Engineer: The target is a MoaD/ThiS family protein from Thermoprotei.

Target sequence: MARVRVRFYGRLVDIVGEREMELDGVEKLSDVYEKLKEKLGKKARLIFEETGEPRTGIIVVINGEAASFRGGKEAKLSHGDSITLDSIDVIQVEGGG

Starting minibinder: SRFREFLRRARRRKREAENIVSELLREKGIEPESVNYGALKSGDEAALLSVAVKDKNGEKRYFYERVFVDTSLDELREVLEKFAENIVRALQ

Predicted structure:
Amino acid sequence: MARVRVRFYGRLVDIVGEREMELDGVEKLSDVYEKLKEKLGKKARLIFEETGEPRTGIIVVINGEAASFRGGKEAKLSHGDSITLDSIDVIQVEGGG
Amino acid sequence: SRFREFLRRARRRKREAENIVSELLREKGIEPESVNYGALKSGDEAALLSVAVKDKNGEKRYFYERVFVDTSLDELREVLEKFAENIVRALQ
Repeated sequence: MARVRVRFYGRLVDIVGEREMELDGVEKLSDVYEKLKEKLGKKARLIFEETGEPRTGIIVVINGEAASFRGGKEAKLSHGDSITLDSIDVIQVEGGG
Repeated sequence: SRFREFLRRARRRKREAENIVSELLREKGIEPESVNYGALKSGDEAALLSVAVKDKNGEKRYFYERVFVDTSLDELREVLEKFAENIVRALQ
């Protein structure tokens, strides 16, 4: 069981109401998602699909690395891990304006 | 326009950030597969720095860091040093 830090950026700050929180008692990324769903109640569907995965346009990283490489929602977590959820819309800065 | 000015600042910072992170990774013995700095369509005038590296098995791994366009070069370097350290640690 681990204690982890979760950070939010973009529109997620407004949905969650916080920029950062700590979560205890997690072993996998899916545990973080479940605790977030509990906290958010009906708002959870603004972040998560019915499958439990984050909606399209939300990136999830663990210590800077894309969660999908670490097994997605099955990614194992260690004490002190930093998890980021970010709702992004990236603009190409070269060519195309 | 304010948005066009933001993009001009982002283009300048793109070169700096991409060069700094590439240099830091090479100093640690890692040749990045790709490095990309993309401005974010958000009110906080930030950008997303994306890095792909190959692990020892030849598999691509992807890393992301959100940075502010207007941060000082010293602050940018500090963020990127930590980011590069995280990449190295993940590849061990």

Analyst: All structures and binding outcomes here are computational predictions, not experimental measurements.

Engineer: Is R11Q+A39V+F63Y+R66L expected to increase the binder's affinity?

Analyst: No, a large decrease is expected, and the mutant cannot be placed reliably. In the starting binder, Arg11 rests against target Val93, Phe63 covers target Gly64 and Glu65, and Arg66 forms a salt bridge with target Asp86. Leucine cannot keep that bridge, but no substitution is isolated.

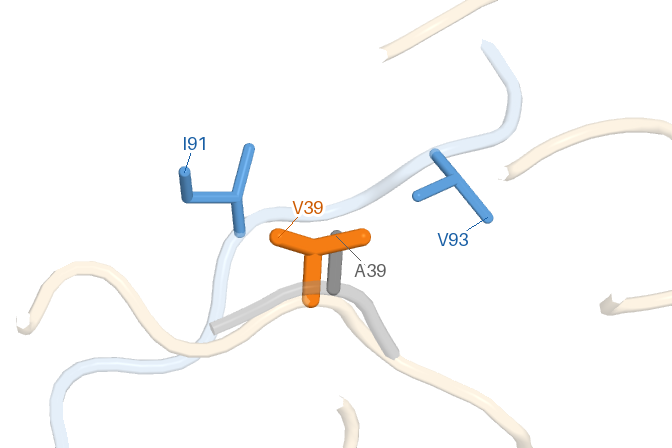
A39V overlaid on the earlier pose near target Ile91 and Val93, with the old side chain gray, the new orange and target residues blue. These views use one predicted model apiece and draw its polar contacts as dashes; only those that persist from model to model count as bonds in the text.

Engineer: Which way does G38A+A39G shift affinity?

Analyst: Sharply downward, by prediction, with no dependable pose. Both binder loop residues originally graze target Ile91. Moving a methyl group along the loop may change the backbone shapes it can adopt.

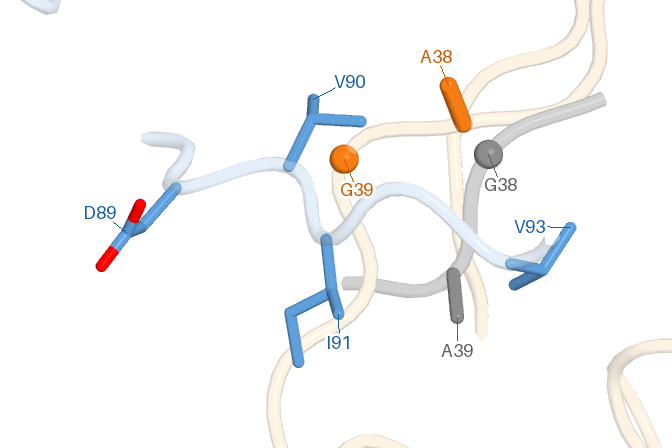
G38A+A39G overlaid on the earlier pose, beside target Asp89 to Ile91 and Val93.

Engineer: What's the verdict on L7Q+K14R?

Analyst: Unfavourable, with weaker predicted binding and an uncertain pose. Binder Lys14 originally lies against target Val93, while binder Leu7 has no lasting contact. Arginine keeps the charge but changes the tip's shape; either substitution could be responsible.

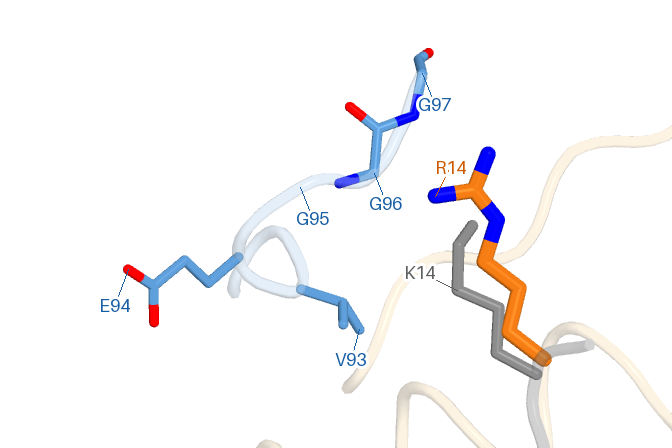
K14R near target Val93 to Gly97.

Engineer: True or false: R15D+F68Y would outperform the baseline.

Analyst: True, it is predicted to bind better. Neither binder position had a steady contact. Now Asp15 meets target Gly95 and hydrogen-bonds to the Gly96 backbone, Tyr68 brushes target Tyr9, and binder Leu7 settles against target Ile91. Engaging the target's tail may help, though the credit cannot be divided. This becomes the baseline.

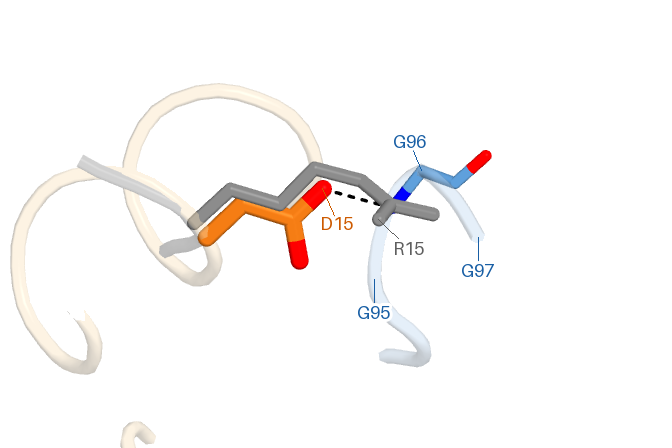
R15D beside target Gly95, Gly96 and Gly97.

Engineer: How does F3G+R61K compare with that baseline?

Analyst: It probably falls far short, and its placement is unresolved. In the baseline, binder Phe3 touches target Ile91 and binder Arg61 pairs with target Glu65. Glycine removes the ring and can destabilize a helix, while lysine offers fewer hydrogen bonds than arginine.

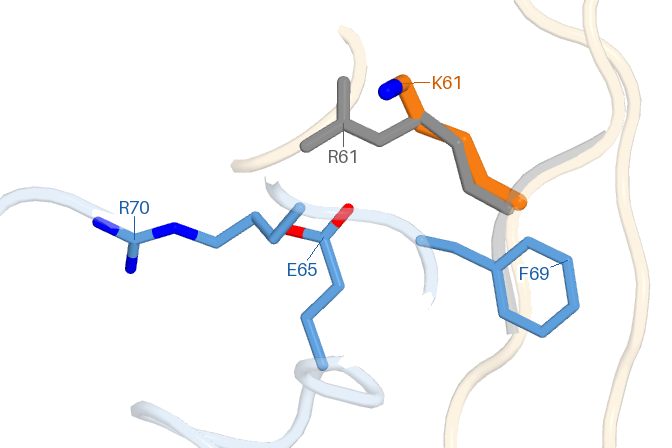
R61K near target Glu65, Phe69 and Arg70.

Engineer: Does F63L bind more tightly?

Analyst: No, predicted binding is much weaker, without a trustworthy pose. Binder Phe63 lies over target Gly64 and Glu65. Glycine leaves its backbone exposed, so a flat ring plausibly fits there better than branched leucine.

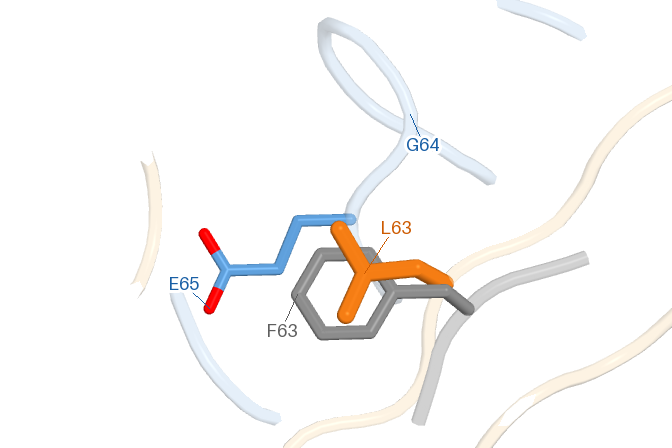
F63L beside target Gly64 and Glu65.

Engineer: Is F63N expected to raise affinity?

Analyst: No, a steep fall is expected, again with no settled pose. A small polar amide replaces the binder ring covering target Gly64 and Glu65. Together with leucine, this suggests the site needs a broad nonpolar face.

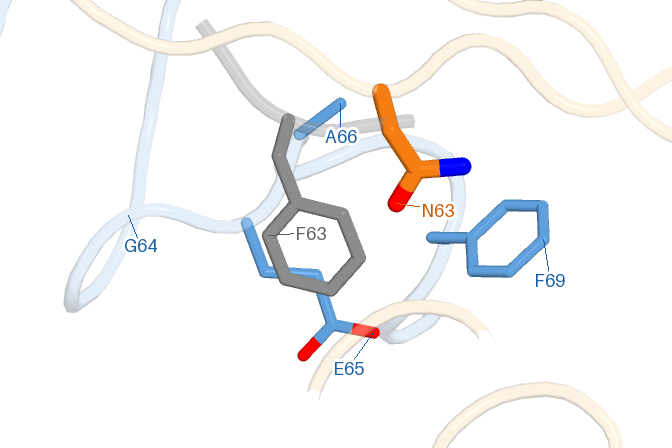
F63N near target Gly64, Glu65, Ala66 and Phe69.

Engineer: Predict the direction for A39T.

Analyst: Downward; affinity likely drops greatly. Binder Ala39 makes a backbone hydrogen bond with target Ile91, whereas threonine only skims target Asp89 to Val93. Binder Leu7, Asp15 and Leu40 also lose their packing against target Ile91, Gly95 and Val90, respectively. Branching near the backbone may disturb the alignment of the chains.

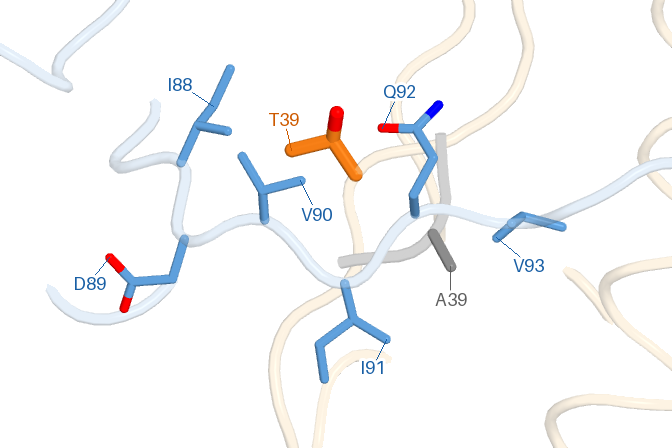
A39T alongside target Ile88 to Val93.

Engineer: And the verdict on D15E+F63V?

Analyst: Strongly unfavourable in the prediction, with no reliable arrangement. Glutamate lengthens the binder side chain that reached target Gly95 and Gly96, and valine removes the ring over target Gly64 and Glu65. The earlier position 63 mutants suggest the latter could suffice.

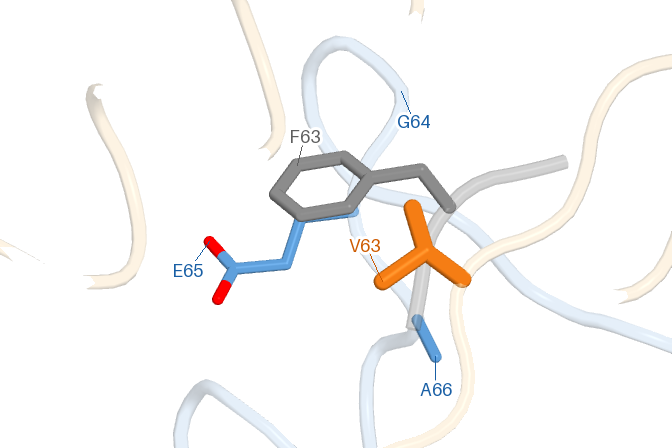
F63V near target Gly64, Glu65 and Ala66.

Engineer: True or false: L7V+K14L+G38F+N86S would beat the baseline.

Analyst: False, it is predicted to underperform. Binder Leu14 loses lysine's contacts with target Val93 to Gly95, and binder Val7 leaves target Ile91, merely grazing Val93. Binder Phe38 gains packing against target Val90, but binder Leu40 loses it, and binder Asp15 releases the tail. Binder position 86 still brushes target Asn63. The losses apparently outweigh the gain.

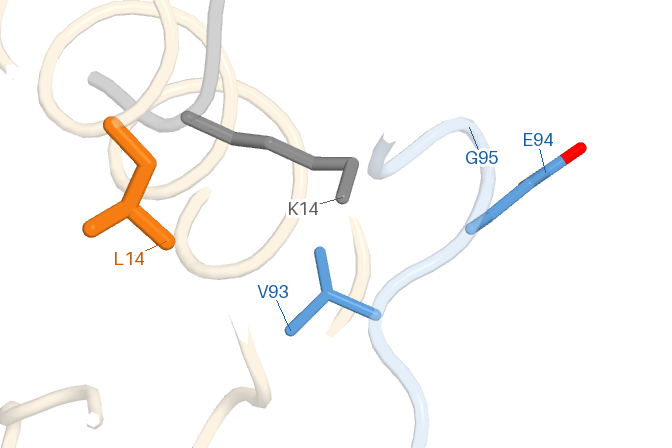
K14L near target Val93, Glu94 and Gly95.

Engineer: Evaluate S1N+D15R+G43D+A47V against the baseline.

Analyst: It probably outperforms it by a wide margin, and becomes the baseline. Binder Asn1 stays clear, while Asp43 and Val47 newly graze target Gly10 and Ile91, respectively. The restored Arg15 only brushes target Gly96, so aspartate's hydrogen bond is dispensable here.

Binder Phe3 and Leu7 lose their packing against target Ile91, and Lys14 against target Glu94. However, binder Ala10 and Arg11 now meet target Val93, and binder Gly38 bonds to its backbone. That rearrangement may explain the gain, but no single substitution earns the credit.

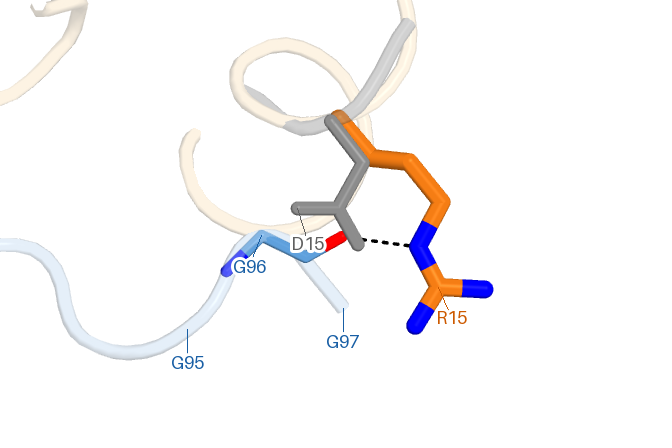
D15R beside target Gly95 to Gly97.

Engineer: Does R11M+S42Q bind more tightly than this baseline?

Analyst: No, modelled binding is far weaker and the pose is unclear. Binder Arg11 lay against target Val93 and Glu94, and binder Ser42 hydrogen-bonded to target Asp86. Methionine removes a positive charge near an acid, and glutamine may be too long for serine's bond.

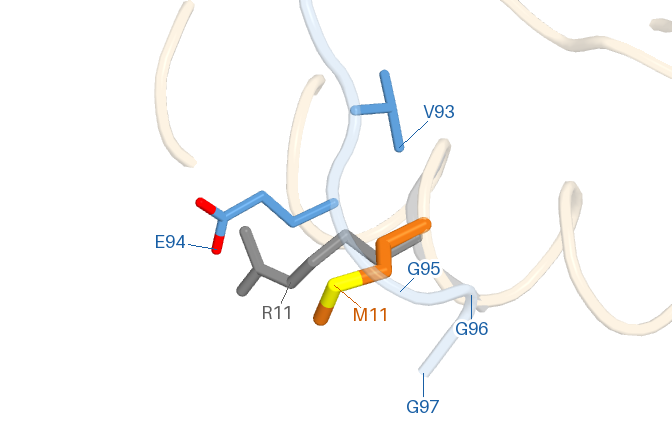
R11M overlaid on the earlier pose, near target Val93 to Gly97.

Engineer: Should K14I+E59D increase affinity?

Analyst: No, a large decrease is expected, with no convincing pose. In the baseline, binder Lys14 touches target Gly96 and binder Glu59 forms a salt bridge with target Arg70. Both replacements are shorter, so lost reach is a possible cause.

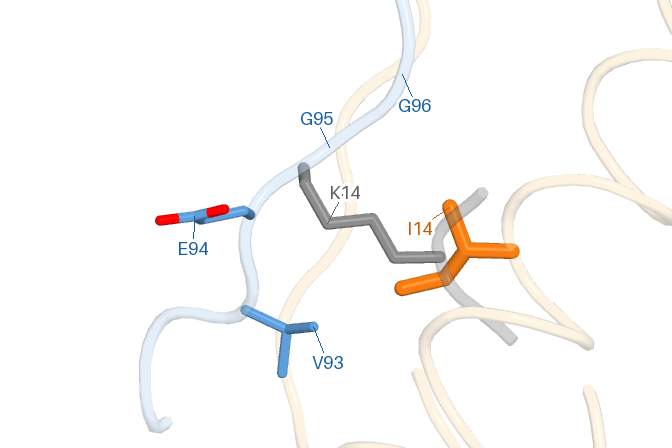
K14I near target Val93 to Gly96.

Engineer: Which way does G38A+S42D+L48T+R61K move affinity?

Analyst: Likely far downward, and the complex is poorly defined. These binder positions supplied, in order, the backbone bond to target Val93, the hydrogen bond to Asp86, nonpolar contact with Ile88 and the salt bridge to Glu65. Placing aspartate beside target Asp86 could cause repulsion, though the effects are inseparable.

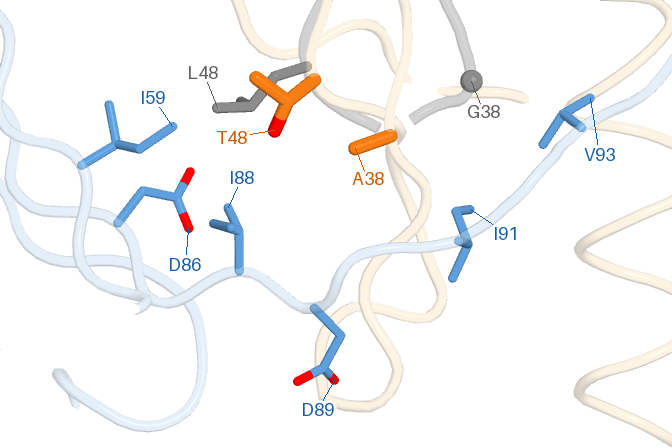
G38A and L48T overlaid on the earlier pose, with target residues including Ile59, Ile88 and Val93.

Engineer: What's the call on F6L+R15E+L40I+S42F?

Analyst: Very unfavourable for predicted binding, with no credible placement. Binder Phe6 and Arg15 made only glancing contacts, but Leu40 sat against target Ile88 and Ser42 bonded to target Asp86. Phenylalanine adds bulk and cannot make that bond, which may contribute.

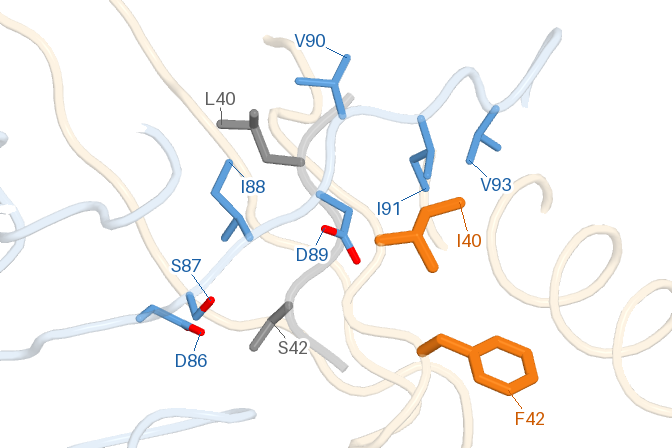
L40I and S42F overlaid on the earlier pose, along target Asp86 to Ile91.

Engineer: True or false: L7M+D43E would outperform the baseline.

Analyst: False, it is predicted to do much worse. Binder Met7 turns a light touch on target Val93 into packing, and binder Glu43 grazes target Arg11 instead of Gly10. Meanwhile, the hydrogen bonds from binder Gly38 to target Val93 and binder Ser42 to target Asp86 disappear. The added packing seems a poor trade for them.

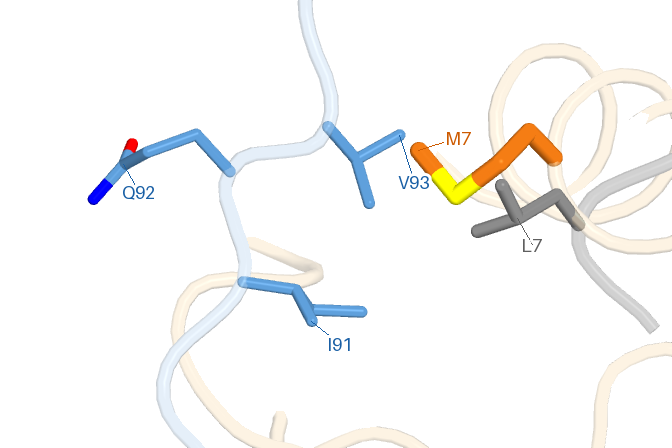
L7M beside target Ile91, Gln92 and Val93.

Engineer: How does E45G compare?

Analyst: It probably outperforms the baseline, and is carried forward. Binder position 45 has no steady target contact before or after, so the effect appears indirect. Binder Lys14, Leu40 and Asp43 gain packing against target Glu94, Val90 and Gly10, respectively. Binder Leu48 leaves target Ile88, and binder Glu59 loses its bridge to target Arg70. Glycine's flexibility may let the strand reseat, but the contacts don't establish why.

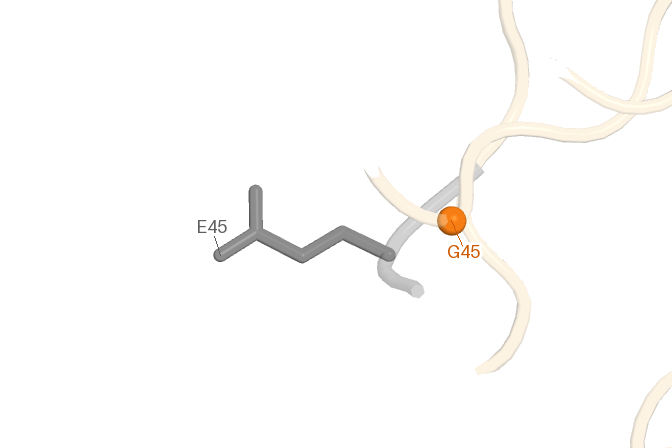
E45G, with no target residue close enough to draw.

Engineer: Does R66N bind more tightly?

Analyst: No, computed binding is far weaker, and the pose becomes uncertain. Binder Arg66 lies against target Tyr9 and forms a salt bridge with target Asp86. Short, neutral asparagine presumably lacks the reach and charge needed, as does the leucine tried earlier.

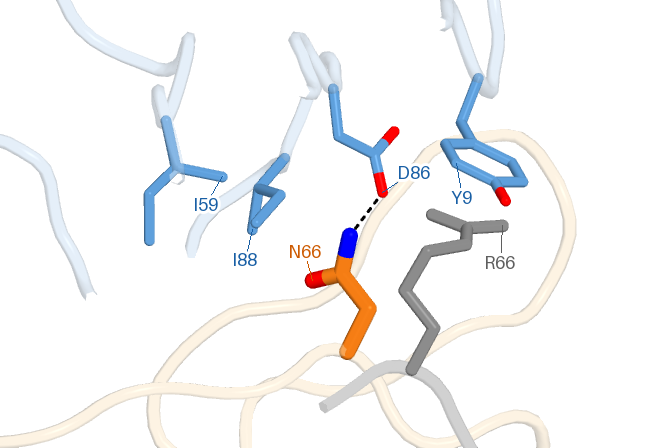
R66N near target Tyr9, Ile59, Asp86 and Ile88.

Engineer: Which design is best overall?

Analyst: The one carrying S1N+G43D+E45G+A47V+F68Y. It is predicted to bind far better than the start, with a confidently modelled interface.

Final sequence: NRFREFLRRARRRKREAENIVSELLREKGIEPESVNYGALKSDDGAVLLSVAVKDKNGEKRYFYERVYVDTSLDELREVLEKFAENIVRALQ

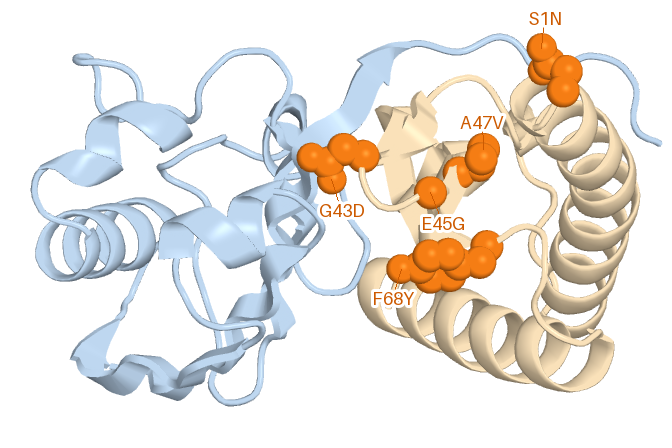
The final complex, target pale blue and binder pale orange, with side chains that differ from the start as orange spheres.

Engineer: What does this target want from a binder?

Analyst: The predictions favor backbone pairing along two stretches. Binder Gly38, Ala39, Lys41 and Asp43 bond to target Val93, Ile91, Asp89 and Ser87, respectively, while binder Tyr62 and Tyr64 bond to target Ala66 and Gly64.

Around these, they favor nonpolar binder side chains: Leu40 against target Ile88 and Val90, Leu48 against Ile59, and Ala10 against Val93. Long binder Lys14 follows the target's tail. Binder Arg61, Arg66 and Asp43 complement the charges of target Glu65, Asp86 and Arg11, and small, polar binder Ser42 also bonds to target Asp86.

Single substitutions give the firmest guidance on the binder: keep alanine at 39, phenylalanine at 63 and arginine at 66, and prefer glycine to glutamate at 45. Avoid branching at 39, losing the ring at 63 or losing the charge at 66. Less certainly, avoid bulk or negative charge at 42, and extra packing that comes at the cost of hydrogen bonds.